Our target was the L1 transposable element RRM domain-containing protein.

The target sequence was: MKERNKEIEDSLIQLEMDRASFYLTFQNVVETKEEDLATVMAEMIAEVLQRDKREIINKLDDVYRVYTNYVRRYRLLKEVHVRFSRKKVRDIIYKITRDELMTYKGKEIITLKQIPKRV

The starting minibinder, 78 residues long, was: SKKRERRYEKESKAFRQELADFMWENISENDLVDELRRIGRAARRSVSNEKEALRYLKKGRRKLAETKAEIAELKAAQ

Structure prediction before any mutation:
Amino acid sequence: MKERNKEIEDSLIQLEMDRASFYLTFQNVVETKEEDLATVMAEMIAEVLQRDKREIINKLDDVYRVYTNYVRRYRLLKEVHVRFSRKKVRDIIYKITRDELMTYKGKEIITLKQIPKRV
Amino acid sequence: SKKRERRYEKESKAFRQELADFMWENISENDLVDELRRIGRAARRSVSNEKEALRYLKKGRRKLAETKAEIAELKAAQ
């Protein structure tokens, strides 16, 4: 019984870690009225890479904002979550955006990996 | 003095940009870059010590050239 529950728990952790490996979280992205978030993020990433935005936009599978209690409590900007089409694309973008300064509308952007809640 | 510091800062940034270009152009081989990234970070952290920063940049540029040559040989063997 307990060994079965542990096996299920471990499998769920693996699935959550695998899913998270496609995502990055960006903090301090200024919210603007009627923003096109996919375009904003593609432009920011392209600028850091010194690449054309068109090379980036098609590698972003999903882009959206998420509210958390931490964000609401401290009146921080909503976090932006980006799902990349490939883990290798996510990994390279993480490496580059952690090694270089990224700014948007005067704010330094912080790039984070997602850590599943269950971990 | 100050111009020398800016030159080393420019050289460090240039290396990191070259590395970023290499990584982006060789996404499938990005596991080969971990050592290059470590060298780039070390050079960046050593800006206040010109001799150390220069040593890391020289090592990094040599290693990057070797990695590029290795990939070119693998592609030519296909």

Every structure here, and every effect of a sequence change, was predicted by computer rather than measured.

We began with V33F, in the binder's second helix. Provided this swap was present, the binder's hold on the target was predicted to tighten greatly. Val33 had only grazed the target's Lys95, whereas Phe33 rested against the target's Ile92, so the larger ring probably reached a nonpolar surface that valine could not. The binder's Asn30 also gained a backbone hydrogen bond to target Lys95, and its Arg41 settled against target Asp99. This design became the parent, meaning the best so far and the base for further swaps.

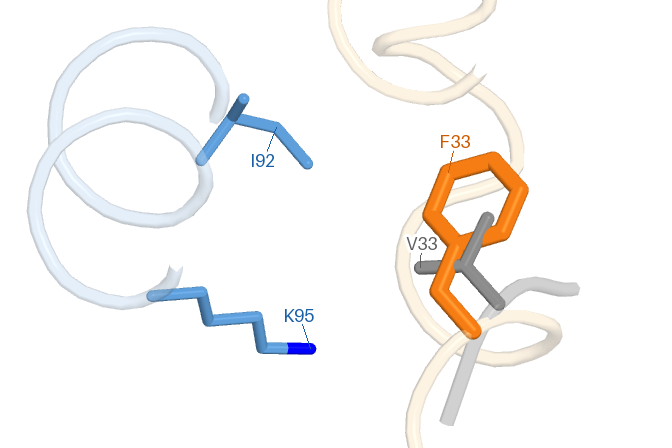
Here is V33F beside target Ile92 and Lys95, with the old side chain gray, the new one orange and the target's residues blue. Throughout, dashed lines are the polar contacts of just the one model drawn; a bond that most other predictions lack is treated as absent in the text.

Next came R44Y, farther along that helix. Seemingly, its predicted affinity was far below the parent's. Arg44 had hydrogen-bonded to the backbone of target Asp99, while tyrosine found no lasting partner. A new backbone hydrogen bond from binder Ser28 to target Lys88 evidently did not compensate. A flexible, positive side chain may suit this acidic stretch better.

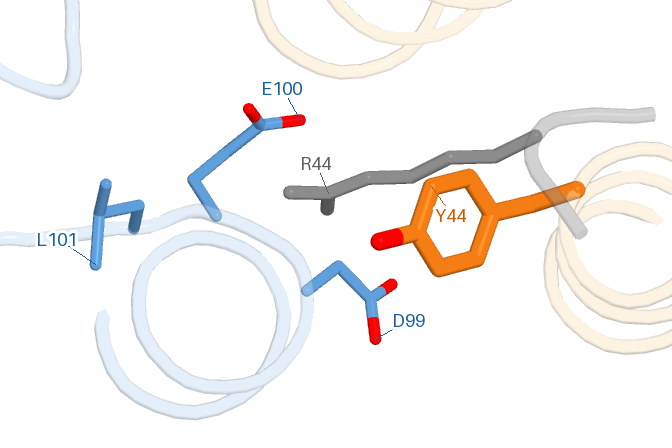
R44Y is shown with target Asp99, Glu100 and Leu101.

Then we had W24I in the first helix with R37K in the second. Honestly, the prediction looked like a large step backward. Trp24 had nestled among the target's Leu49, Arg51, Ile56, Lys59, Val89 and Ile93 and hydrogen-bonded to its Glu55, while Arg37 had formed a salt bridge with target Asp99. The variant could not be placed reliably on the target. Isoleucine may have been too small for the tryptophan's site, but the swaps were not tested separately.

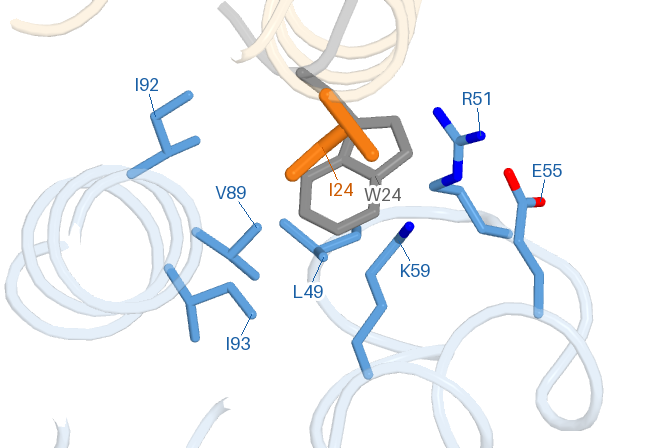
W24I appears amid target residues including Leu49, Glu55, Val89 and Ile93.

Provided I27P and R44K were both present, the modelled hold tightened. In the loop after the first helix, Ile27 had touched target Lys88, Val89 and Ile92, and proline kept only Lys88. Lys44 preserved the hydrogen bond to the backbone of target Asp99 and added a salt bridge to target Glu100. A stiffer loop or the new charge pair could have been responsible. Both swaps passed into the parent.

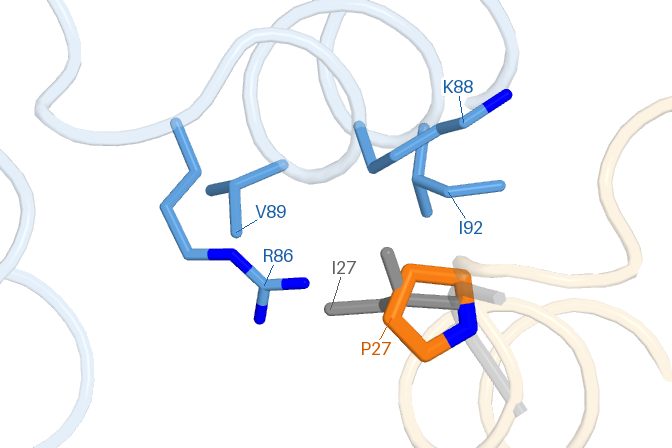
This view shows I27P with target Arg86, Lys88, Val89 and Ile92.

With P27S and R41V, the computed affinity seemed far lower than the parent's. Pro27 had leaned on target Lys88, and Arg41, in the second helix, had paired with target Asp99. No dependable bound arrangement emerged, so there were no new contacts to tell us which swap mattered.

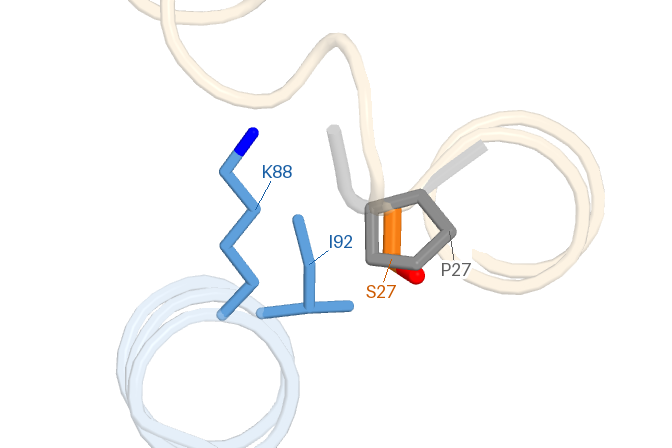
P27S is drawn beside target Lys88 and Ile92.

K44E reversed a charge in the second helix, and frankly it looked like a major predicted setback. Lysine's links to target Asp99 and Glu100 vanished, glutamate made no stable replacement, and binder Arg41 stopped packing against Asp99. Repulsion from those target acids was a likely cause.

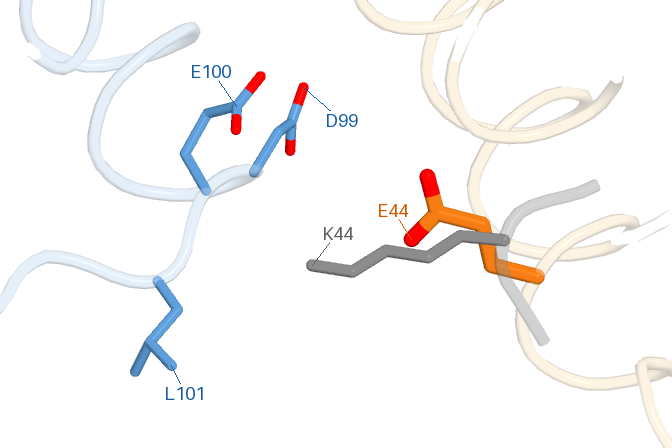
Here is K44E near target Asp99, Glu100 and Leu101.

Once W24Y and F33A were in place, the hold was predicted to loosen sharply. The swaps shrank the binder's ring near target Leu49 and Ile93 and removed the one on target Ile92, and the complex could not be modelled with confidence. Lost nonpolar packing was a plausible reason, though each swap's share remained unknown.

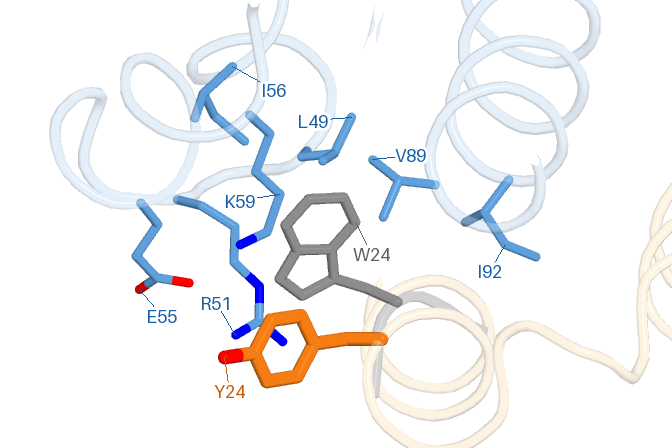
W24Y, laid onto the parent's pose, is shown with target residues including Leu49, Glu55, Ile56 and Val89.

Another design combined E25K in the first helix with D34T in the second. Its modelled affinity was, apparently, much lower. Glu25 had formed a salt bridge with target Arg51, and lysine now put positive charge beside positive charge. Thr34 gave up aspartate's bridge to target Lys95. The binder's Gln17, Pro27 and Asn30 lost contacts too, suggesting that the disturbance spread beyond the broken charge pairs.

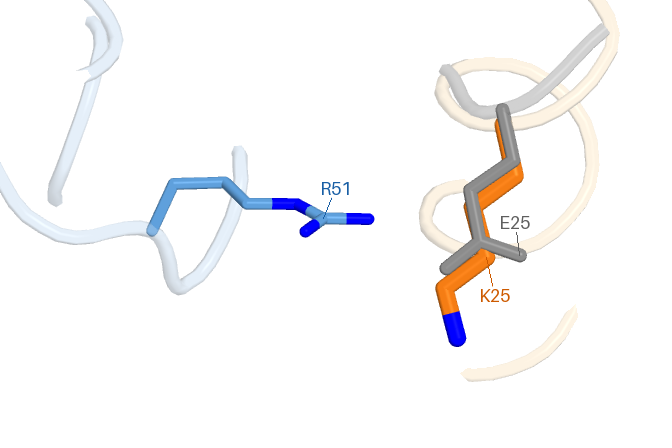
E25K appears next to target Arg51.

Then came F22L in the first helix and S28E in the loop. Honestly, this mutant looked like an improvement in predicted binding. Neither residue at position 22 engaged the target steadily. Ser28 had merely brushed target Arg86, whereas glutamate formed a salt bridge with it. That was the visible explanation, although an effect of Leu22 within the binder could not be excluded. Both swaps were carried forward.

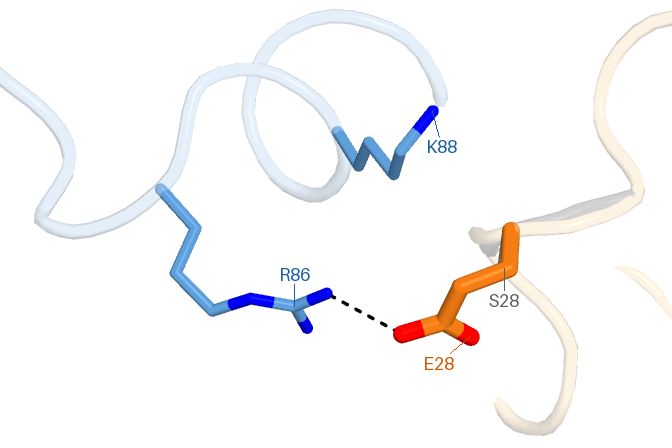
S28E is shown with target Arg86 and Lys88.

With E25D and E52K present, the hold was expected to stay about the same. The shorter Asp25 still paired with target Arg51, and position 52, in the third helix, had no steady target partner either way. Binder Lys44 lost its hydrogen bond to the backbone of target Asp99, at little apparent cost. The parent stayed unchanged.

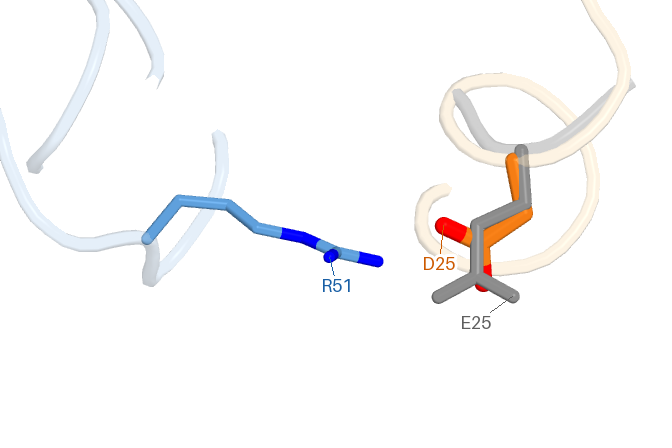
This view shows E25D beside target Arg51.

E25D returned alongside D34K, and the predicted affinity was seemingly lower than the parent's. Asp25 again kept its bridge to target Arg51, but Lys34 lost the one to target Lys95, and binder Asn30 lost its backbone hydrogen bond to that lysine. Since E25D had just been tolerated, the charge reversal at 34 was the likelier cause.

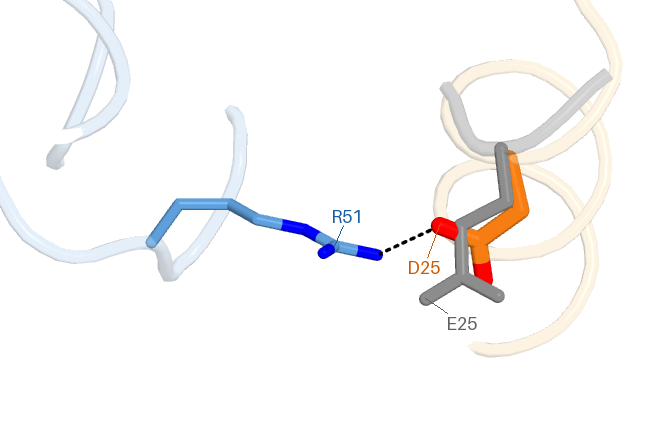
E25D in this design is drawn with target Arg51.

What about E25D with R37K? In truth, the prediction looked like a step backward. Asp25 held on to target Arg51. Arg37 had lain against target Lys95, despite their like charges, while bridging to target Asp99. Lys37 kept the bridge, packed against Asp99 and hydrogen-bonded to the Lys95 backbone, while binder Arg16 lost its packing on target Glu100. Arginine's broad, flat tip may fit better, but the contacts did not clearly explain the decline.

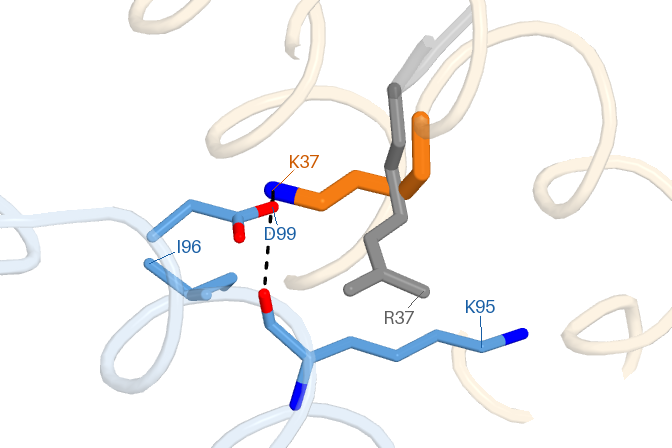
R37K appears with target Lys95, Ile96 and Asp99.

Provided the first helix carried M23I and W24Y, the computed hold loosened greatly. Met23 had stretched across target Ile92, Lys95 and Ile96, next to the tryptophan's site, and the variant had no trustworthy placement. Branched isoleucine and a smaller ring may have fitted this surface poorly, though neither could be blamed alone.

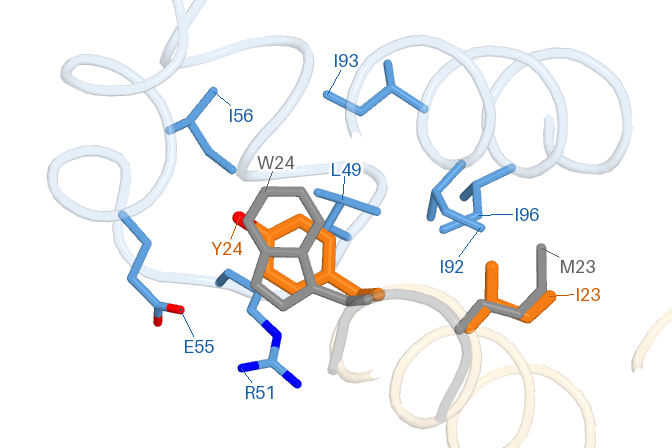
W24Y and M23I, laid onto the parent's pose, are shown with target residues including Leu49, Ile56, Ile92 and Ile96.

For Q17M with D34W, the predicted affinity appeared lower. In the first helix, Met17 touched target Gln50 and Glu100 but lacked glutamine's hydrogen bond to the backbone of target Leu49. Trp34 offered nothing steady in place of the bridge to target Lys95. Binder Lys13 gained a salt bridge with target Glu100, while binder Pro27 and Asn30 shed contacts. The losses presumably outweighed the gains.

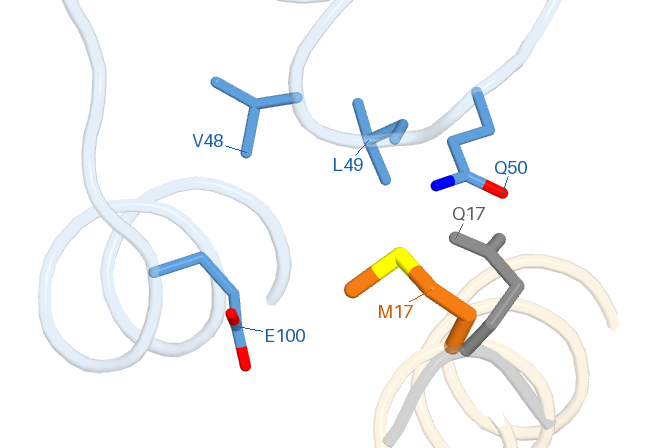
Here is Q17M with target Val48, Leu49, Gln50 and Glu100.

R16K with R37Y honestly looked like a large loss in modelled binding. Lys16, in the first helix, retained the salt bridge to target Glu100 without arginine's packing. Tyr37 lay against target Lys95 and hydrogen-bonded to target Arg98, but could not form the bridge to target Asp99. Although binder Gln17 gained a hydrogen bond, the binder's Trp24, Pro27 and Asn30 lost some packing, and its Arg41 sat near the similarly charged Arg98. Losing either arginine could have contributed.

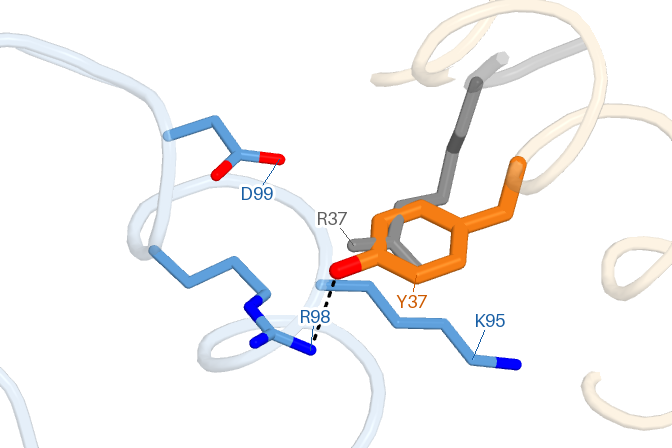
R37Y is drawn with target Lys95, Arg98 and Asp99.

As long as E28D was the only swap, the predicted hold stayed roughly level. Aspartate kept the loop's salt bridge to target Arg86 and also touched target Lys88, suggesting that charge mattered more than length here. The parent kept Glu28.

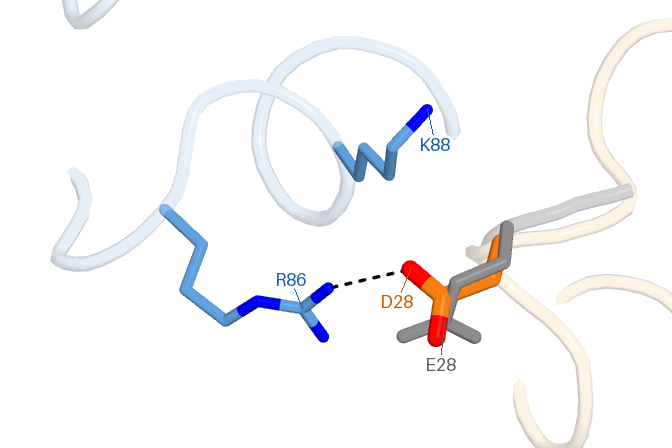
E28D appears beside target Arg86 and Lys88.

With R41Y, the computed affinity was seemingly about the same as the parent's. Arg41 had bridged to target Asp99, and tyrosine made no lasting contact. Perhaps that bridge was dispensable because binder Arg37 already paired with the same acid. The swap was not kept.

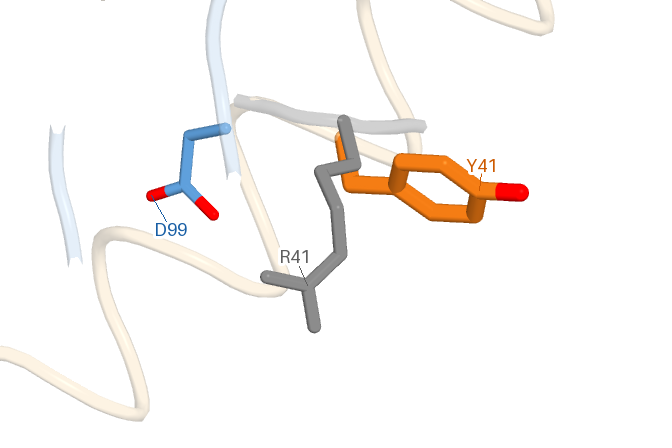
R41Y is shown near target Asp99.

The best design overall therefore carried F22L, I27P, S28E, V33F and R44K. It had a confidently modelled interface and was predicted to bind far better than the start.

Its sequence was: SKKRERRYEKESKAFRQELADLMWENPEENDLFDELRRIGRAAKRSVSNEKEALRYLKKGRRKLAETKAEIAELKAAQ

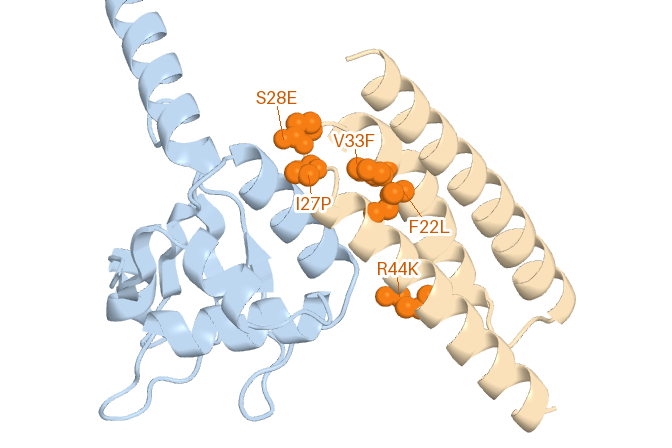
The whole final complex is shown with the target pale blue, the binder pale orange and the side chains that differ from the start as orange spheres.

So what did this target want? The predictions favored a nonpolar center, with binder Trp24 among target Leu49, Ile56, Val89 and Ile93, and binder Met23 and Phe33 on target Ile92. Around it, they favored acids at binder positions 25, 28 and 34, facing target Arg51, Arg86 and Lys95 respectively, with either acid serving at 25 and 28. Toward target Asp99 and Glu100 they favored positive side chains, with arginine at 16 and 37 and lysine at 44 in the best design. That binder also kept Gln17 and carried proline at 27, while position 41 tolerated tyrosine.

They argued against shrinking the central side chains, removing the acid at 34, placing lysine at 25, replacing the binder's Arg37, or putting tyrosine or glutamate at 44. Of those warnings, only the ones at 44 rested on single swaps, so the others were less certain.